Side-chain swaps in an antibody Fv against a DUF7742 protein

The target is a DUF7742 domain-containing protein from Paracoccaceae, possibly a single domain of it: MRTITHADVVRVARSVMRVPEPCVRAEISRYLAQAHAADLYRKRFGRIHPFWGNGSLGGAVPHLPAGCMEHSLSSPAYLRAIASVIEAVLDWRDRAE

The starting antibody Fv has these heavy-chain and light-chain variable domains: VH: EVQLVESGGGLVQPGGSLRLSCAASGFTLDDGEVHWVRQAPGKGLEWVARIDLEDGTTRYADSVKGRFTISADTSKNTAYLQMNSLRAEDTAVYYCAKAVQDDDDDGEHVWGQGTLVTVSS VL: DIQMTQSPSSLSASVGDRVTITCRASQDISKFGGSFLAWYQQKPGKAPKLLIYWVDELESGVPSRFSGSGSGTDFTLTISSLQPEDFATYYCQQGGSKTDTFGQGTKVEIK

Here is the predicted structure of the unmutated complex.
């Protein structure tokens, strides 16, 4: 897995804002798994994965709509989305170790 | 032109040590994976080790774990295989291999020409 | 380690024949709609050459008569019309686990 940046966390959080809350964690875990696979693909074959990108977590997220703006940290829903991403990343790192 | 060149092979007695080098030219060893693969005379390919150049993670085949160490020195654009406690079954041609990282073109999967290691008394 | 078993170990075929080589993994190596499974060609005295990666993706410059297929534990390399330059030994390789492994190889001889 490539180093996860603040921008990656923001992009994942934005992508799951429209996901039903019971499904959010599974969706984030799927993105983490796709990013990991894309990283291995790139390192093994020297090519960027056609669907999941270059192995960055943000690159594994489906394209966001053109008009999708960054949400305010004052939004409780957005804060919960960010928290969900952070918890999923921590769980991923614990399992990978 | 991208190229990998192995060196450091030779004749060594059982229990001895050798360090193999894999020098890259035409590209930088700063990302992706470097692999060592060996082939005993008249036998098939055997994966030996890999290093992830980004985070330094190493992995080894069971047959060499604890005896061999893969490393890389980005300032010399060279990867290494330190081989200790050598055995007769380690006799092989040793190749290094890497997929050259290229964002827009199909990558190039590069192998060296190999260096022969002979472990014999 | 995941073991990779190739079949057959060797074969003889004529120019123009369809050749099929199989590779079986000791456990399921599926990940994310594919597998880290590659096929290599090696001619005598030469380093191996990558033919197929990600199960069925053709490496640049490799003739279209080569194709790959399979999933889970069972994978196949097919040469649709064997050519004289295809005399070689072929290896499968898995790379999706903590270790990589090659199959034992398949020698293809042209009659």
């Amino acid at each position: 897995m490539r180093t996860i940046t603040h921008a990656d966390v923001v992009r994942v959080a934005r992508s799951v804002m429209r996901v039903p809350e019971p499904c959010v964690r599974a969706e984030i875990s799927r993105y983490l798994a796709q990013a990991h696979a894309a990283d291995l693909y790139r390192k093994r074959f020297g090519r960027i994965h056609p669907f999941w990108g270059n192995g960055s977590l943000g690159g594994a997220v489906p394209h966001l709509p053109a008009g999708c703006m960054e949400h305010s940290l004052s939004s409780p829903a957005y804060l919960r989305a960010i928290a969900s991403v952070i918890e999923a990343v921590l769980d991923w790192r614990d399992r990978a170790e | 032109e991208v190229q990998l060149v192995e060196s450091g092979g030779g004749l060594v007695q059982p229990g001895g040590s050798l360090r193999l080098s894999c020098a890259a030219s035409g590209f930088t060893l700063d990302d992706g994976e470097v692999h060592w693969v060996r082939q005993a005379p008249g036998k098939g390919l055997e994966w030996v080790a890999r290093i992830d150049l980004e985070d330094g993670t190493t992995r080894y085949a069971d047959s060499v774990k604890g005896r061999f160490t893969i490393s890389a020195d980005t300032s010399k654009n060279t990867a290494y295989l330190q081989m200790n406690s050598l055995r007769a079954e380690d006799t092989a041609v040793y190749y290094c291999a890497k997929a050259v990282q290229d964002d827009d073109d199909d990558g190039e999967h590069v192998w060296g020409q190999g260096t022969l290691v002979t472990v014999s008394s | 380690d995941i073991q990779m078993t190739q079949s057959p170990s060797s074969l003889s075929a004529s120019v123009g024949d369809r050749v099929t080589i199989t590779c079986r993994a000791s456990q399921d190596i599926s990940k994310f709609g594919g597998s880290f499974l590659a096929w290599y060609q090696q001619k005598p005295g030469k380093a191996p050459k990558l033919l197929i990666y990600w199960v069925d993706e053709l490496e640049s410059g490799v003739p279209s008569r080569f194709s790959g297929s399979g999933s889970g534990t069972d994978f196949t390399l097919t040469i649709s019309s064997l050519q004289p330059e295809d005399f070689a030994t072929y290896y499968c390789q898995q790379g999706g686990s903590k270790t990589d492994t090659f199959g034992q190889g398949t020698k293809v001889e042209i009659k």

The site runs along a helical stretch of the target from A26 to F45 and includes loop residues such as R47 and W52, along with residues near both termini. Numbering is sequential along each chain, with no antibody scheme applied. All structures and binding effects here are computed, and none has been measured. The starting design has no reliably predicted position on the target.

The outcome of light-chain K31L and S97F for engagement of the target is a predicted improvement. The Fv now settles into a defined position, although light-chain L31 only grazes target H36 and L40, and light-chain F97 makes no lasting contact. Both swaps make the loops more hydrophobic, but these sparse contacts do not explain the gain or show which swap matters. Both are carried forward.

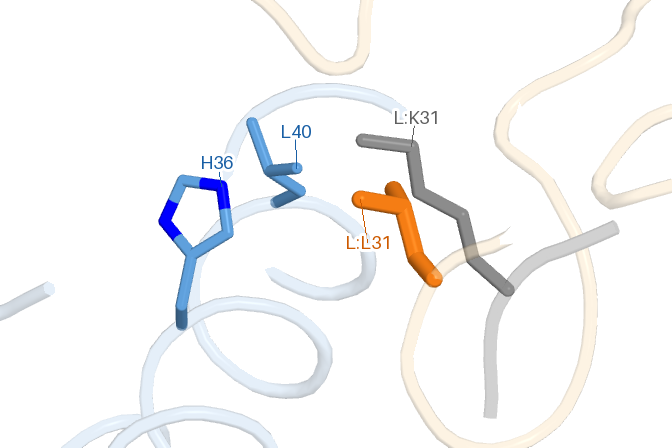
Light-chain K31L beside target H36 and L40, with the old side chain in gray, the new one in orange and target residues in blue. Here and below, any dashes link polar atoms that lie close in one sampled model; the text follows the consensus of the predictions, so the two can differ.

Heavy-chain G32T and light-chain F36Y, when placed in the best design so far, shift predicted binding sharply for the worse. Heavy-chain G32 lies at the edge of target K43, and light-chain F36 packs against target R44 and F45. The mutant has no dependable placement. A buried tyrosine hydroxyl may lack a partner, or threonine may restrict a backbone that needs glycine. Neither swap is kept.

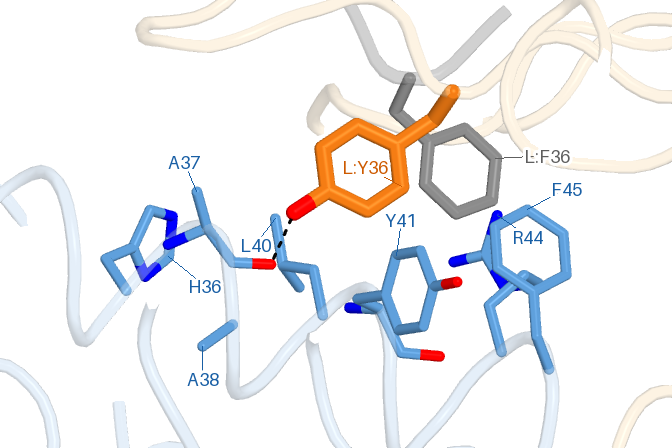
Light-chain F36Y with nearby target residues, including L40, R44 and F45.

Light-chain G34F with G95F probably makes a better binder, according to the prediction. Light-chain position 34 goes from no stable contact to packing against target A33, Q34 and W52. Position 95 of that chain trades a backbone hydrogen bond to target R44 for packing against L40 and F45. Light-chain F32 shifts from target Q34, A37 and W52 toward S29, and heavy-chain E33 gains a backbone hydrogen bond with target K43. The new rings plausibly cover nonpolar surface that glycine cannot reach, and both are kept.

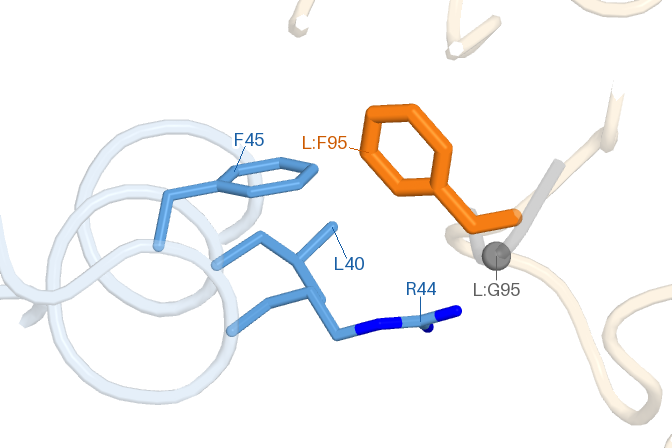
Light-chain G95F with target L40, R44 and F45.

The computed outcome of light-chain F36Q is a large loss. In the best design so far, this phenylalanine rests against target H36 and L40, and with glutamine the Fv no longer has a well-defined position. Because the swap is made alone, it shows that this position matters. A flexible, polar amide is probably a poor substitute for a nonpolar ring against leucine, so the phenylalanine stays.

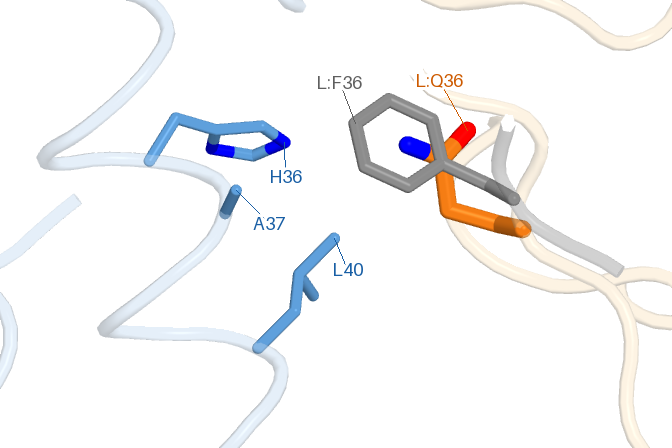
Light-chain F36Q with target H36, A37 and L40.

Adding light-chain F32N and D100W is predicted to shift binding very unfavorably. Light-chain F32 lies across target S29, R30 and A33, while light-chain D100 forms a salt bridge with target R44. The mutant gives up a broad packing surface and a charge pair at once, and cannot be placed with confidence. Either loss could be responsible, and both swaps are discarded.

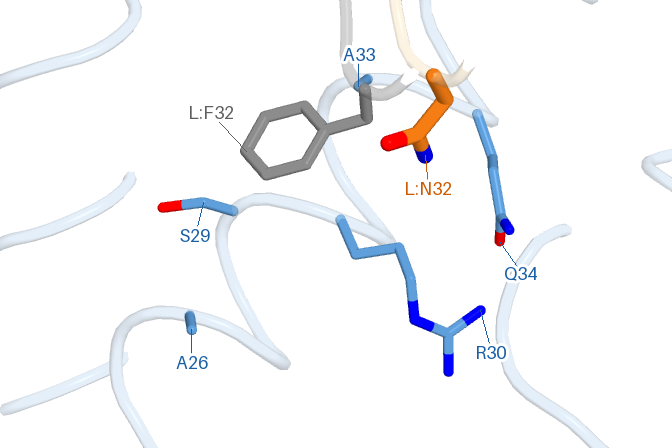
Light-chain F32N with target residues including S29, R30 and A33.

The mutant with heavy-chain D31L and R59K is expected to be a worse binder. Heavy-chain D31 forms a salt bridge with target R42, whereas leucine finds no regular partner. Heavy-chain R59 has no lasting contact, and lysine merely brushes target E97. The bridge from heavy-chain E33 to target K43 also disappears. Weaker charge pairing is a likely cause, though the swaps are not separated, and neither is retained.

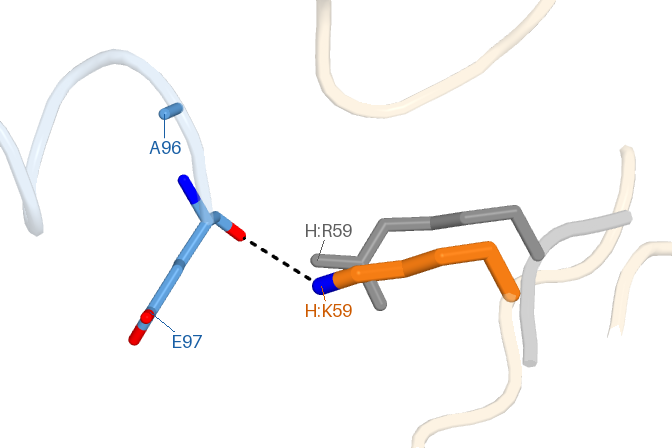
Heavy-chain R59K near target A96 and E97.

For heavy-chain D31Q and light-chain Y53M, the modelled outcome is a loss. The neutral glutamine only skims target R42, with no salt bridge. Light-chain Y53, a framework residue, packs against target Y41, F45 and R47 and hydrogen-bonds to R47. Methionine packs against target R44 and F45 but loses that bond. Heavy-chain E33 also loses its bonds to target K43. Each swap removes a polar link to an arginine, so both may contribute, and both are dropped.

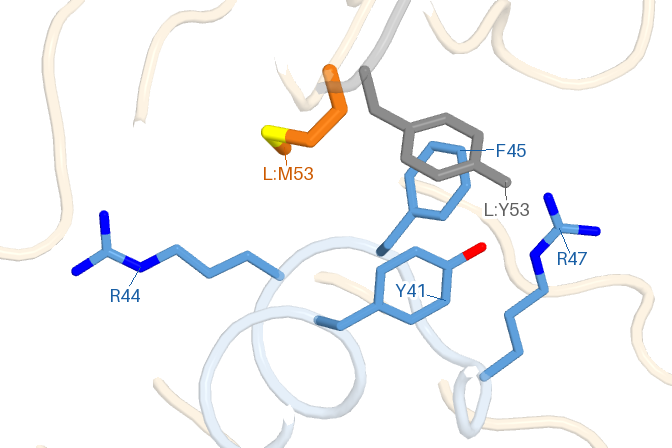
Light-chain Y53M with target Y41, R44, F45 and R47.

Light-chain F95I and G96L, introduced into the best design so far, move predicted binding in an unfavorable direction. The isoleucine still meets target F45 and gains packing and a backbone hydrogen bond with R44, but it leaves L40. The leucine lacks the backbone hydrogen bond that light-chain G96 makes to target H36, and heavy-chain E33 again loses its bonds to target K43. The light-chain loop seems to sit differently, and the pair is not kept.

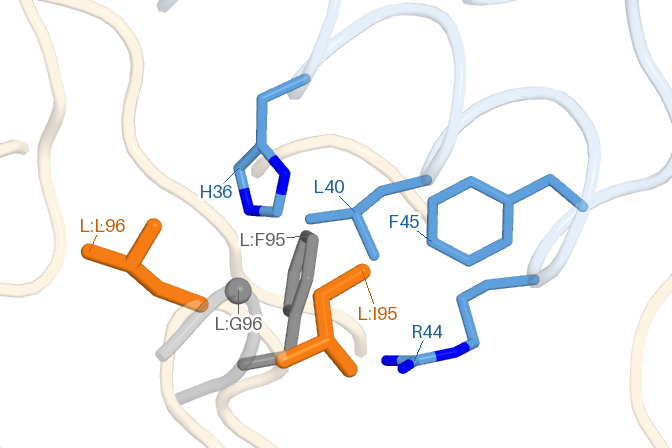
Light-chain F95I and G96L with target H36, L40, R44 and F45.

Heavy-chain G32I with R59V is, by prediction, probably a worse binder. The isoleucine packs against target K43, where glycine only grazes R42 and K43, and the valine makes no more lasting contact than the arginine. Heavy-chain D31 and E54 gain salt bridges to target R2 and K43 respectively, but heavy-chain E33 loses both its backbone bond and its bridge to K43. Bulk beside E33 may disturb that arrangement. Neither swap goes forward.

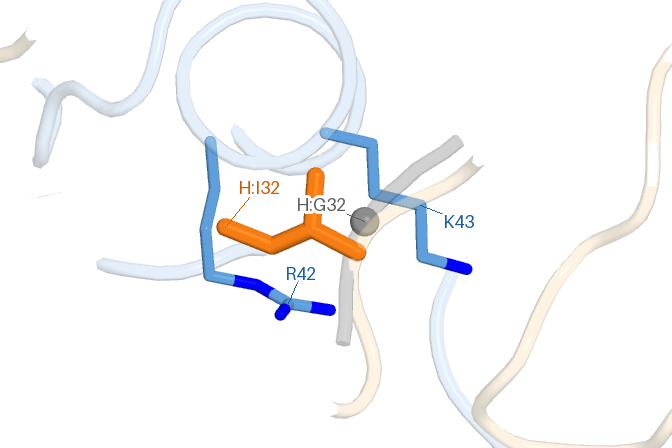
Heavy-chain G32I with target R42 and K43.

The outcome of heavy-chain H109W is a large predicted loss of engagement. The histidine makes only glancing contact with target R44, yet tryptophan leaves the complex without a reliable arrangement. So light a contact does not account for the result. The larger ring may crowd the space around target R44 or distort its own loop, and histidine is retained.

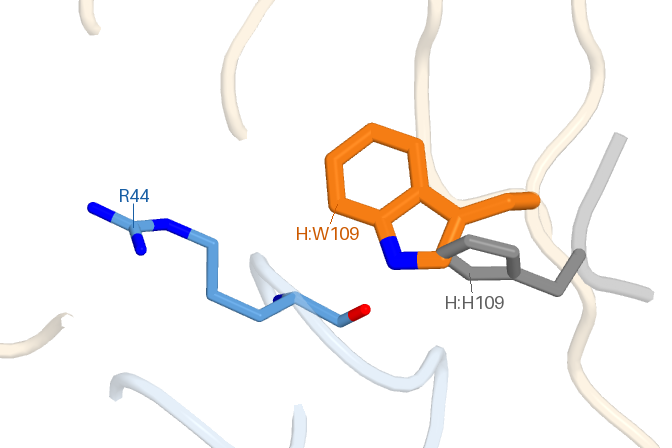
Heavy-chain H109W with target R44.

Light-chain G96L, placed alone in the best design so far, shifts computed binding strongly for the better. The backbone hydrogen bond to target H36 is present with either residue, and the new contacts appear elsewhere. Light-chain F97 now packs against target W92 and R95, and light-chain L31 against target A33. Leucine may favor a loop shape that presents its neighbor well, provided light-chain F95 is in place. This points to F95I as the liability in the earlier pair. G96L is carried forward.

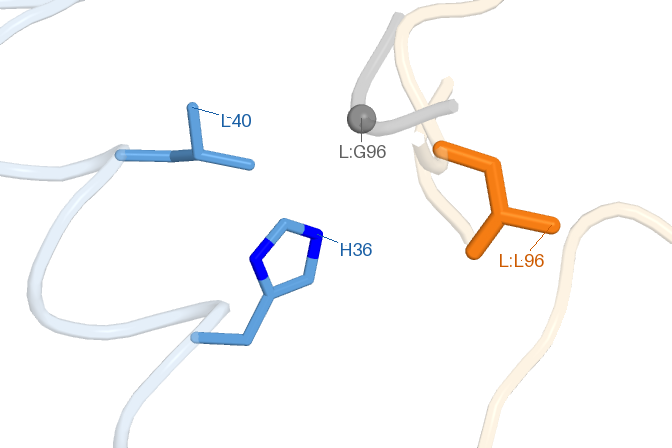
Light-chain G96L with target H36 and L40.

Light-chain E57K is expected to give a much worse binder. The glutamate packs against target Y41 and hydrogen-bonds to it, while lysine scarcely reaches it. Salt bridges from heavy-chain E33 to target K43 and from heavy-chain E54 to target R2 are lost too. Lysine cannot accept a hydrogen bond from the tyrosine hydroxyl, and its positive charge probably suits this basic site poorly. Glutamate stays.

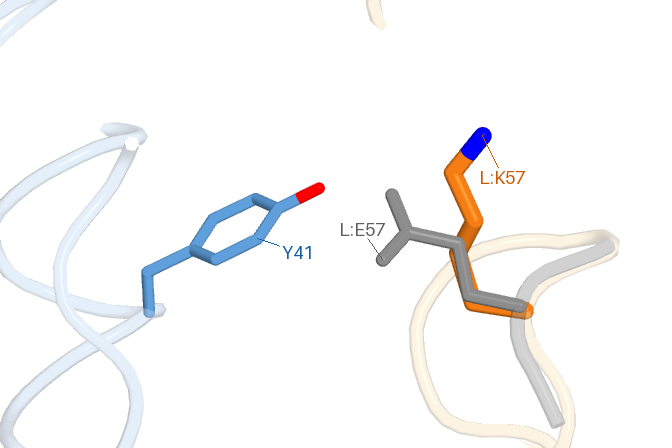
Light-chain E57K with target Y41.

The predicted outcome of light-chain D56N and E59Q is essentially no change. Neither aspartate nor asparagine at light-chain position 56 holds a contact with the target. At light-chain position 59, a salt bridge to target R47 becomes a hydrogen bond. An amide apparently serves about as well as an acid here, so not every negative charge is needed. The best design so far stands.

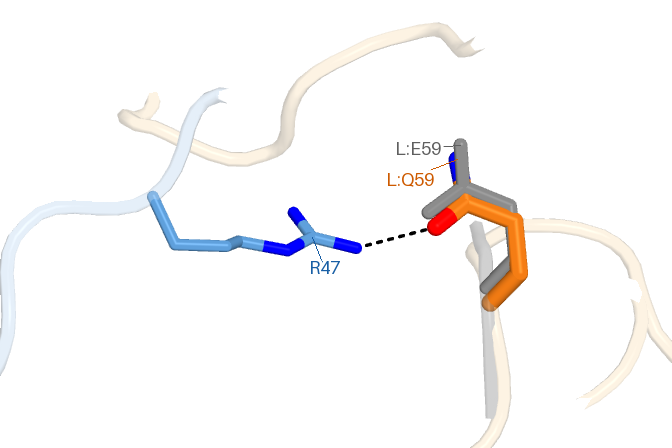
Light-chain E59Q with target R47.

Heavy-chain V34I and light-chain E57K together shift modelled binding unfavorably. Neither valine nor isoleucine engages the target steadily, and the lysine again gives up the hydrogen bond and close packing with target Y41. The loss is smaller than with E57K alone, and the heavy-chain salt bridges survive, but the contacts do not reveal how isoleucine might help. Both swaps are set aside.

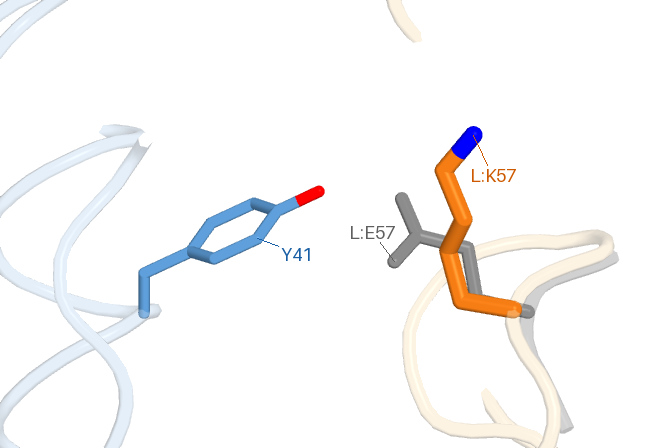
Light-chain E57K beside target Y41, in the mutant that also carries heavy-chain V34I.

Light-chain E57K with F97K is predicted to be a far worse binder. Besides the weakened contact with target Y41, the mutant loses the packing of light-chain F97 against target H36, W92, R95 and A96, where lysine makes no stable contact. A charged chain seems ill suited to this partly aromatic patch, but E57K alone already causes a large loss, so the cost of F97K is uncertain. Neither is kept.

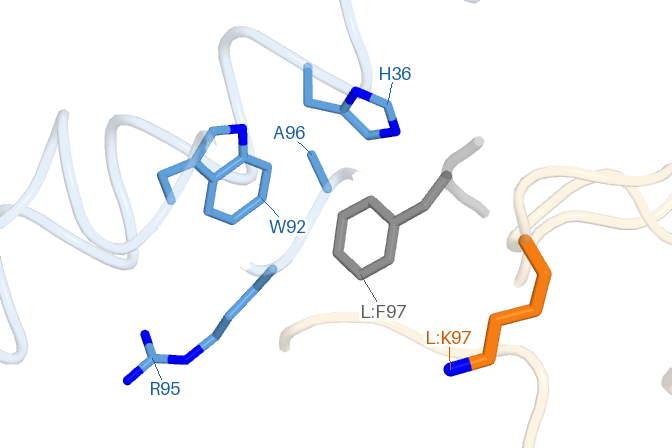
Light-chain F97K with target H36, W92, R95 and A96.

For light-chain F32Y and F95G, the computed outcome is a large loss. Tyrosine preserves the phenylalanine's packing against target S29, R30 and A33. Glycine regains the backbone hydrogen bond to target R44 but gives up L40 and F45, while light-chain F36 slips from target H36 and A37 toward R44. The missing ring at light-chain position 95 is the likelier cause, consistent with F95I, though the pair does not prove it. Both swaps are dropped.

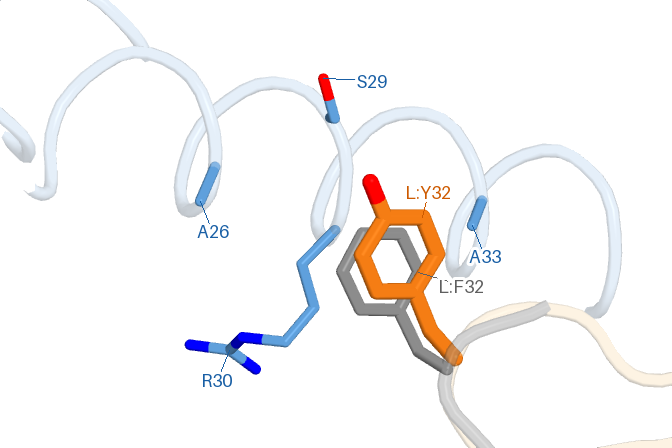
Light-chain F32Y with target A26, S29, R30 and A33.

The best design overall carries light-chain K31L, G34F, G95F, G96L and S97F, with the heavy chain unchanged. It has a confidently modelled interface and is predicted to bind far better than the start: VH: EVQLVESGGGLVQPGGSLRLSCAASGFTLDDGEVHWVRQAPGKGLEWVARIDLEDGTTRYADSVKGRFTISADTSKNTAYLQMNSLRAEDTAVYYCAKAVQDDDDDGEHVWGQGTLVTVSS VL: DIQMTQSPSSLSASVGDRVTITCRASQDISLFGFSFLAWYQQKPGKAPKLLIYWVDELESGVPSRFSGSGSGTDFTLTISSLQPEDFATYYCQQFLFKTDTFGQGTKVEIK

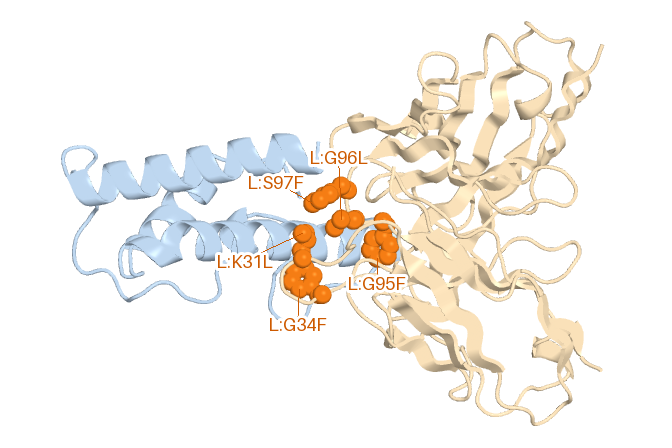
The final complex, with the target in pale blue, the binder in pale orange and side chains that differ from the start as orange spheres.

The predictions favor a binder that covers the target's helical face with nonpolar side chains. Light-chain F36 and F95 meet around target L40, light-chain F32 and F34 extend the cover toward target S29 and W52, and light-chain W54 lies against target Y41 and F45. Light-chain L31 and F97 reach target W92, with leucine at light-chain position 96 apparently supporting the fit. Single swaps give the firmest support to light-chain F36, L96 and E57, and to histidine over tryptophan at heavy-chain position 109.

Around that nonpolar face, the predictions favor acids and hydrogen-bond partners. Heavy-chain D31, E33, D52 and E54 pair with target R2, R42, K43 and R44, and light-chain D100 also bridges to target R44. Light-chain E57 bonds to target Y41, while light-chain Y53 and E59 hold target R47, with glutamine apparently acceptable at position 59. The changes to avoid, on these predictions, are a polar residue at light-chain position 36, loss of the ring at light-chain position 95, lysine facing target Y41, tryptophan at heavy-chain position 109 and, less certainly, added bulk at heavy-chain position 32 or loss of the acid at heavy-chain position 31.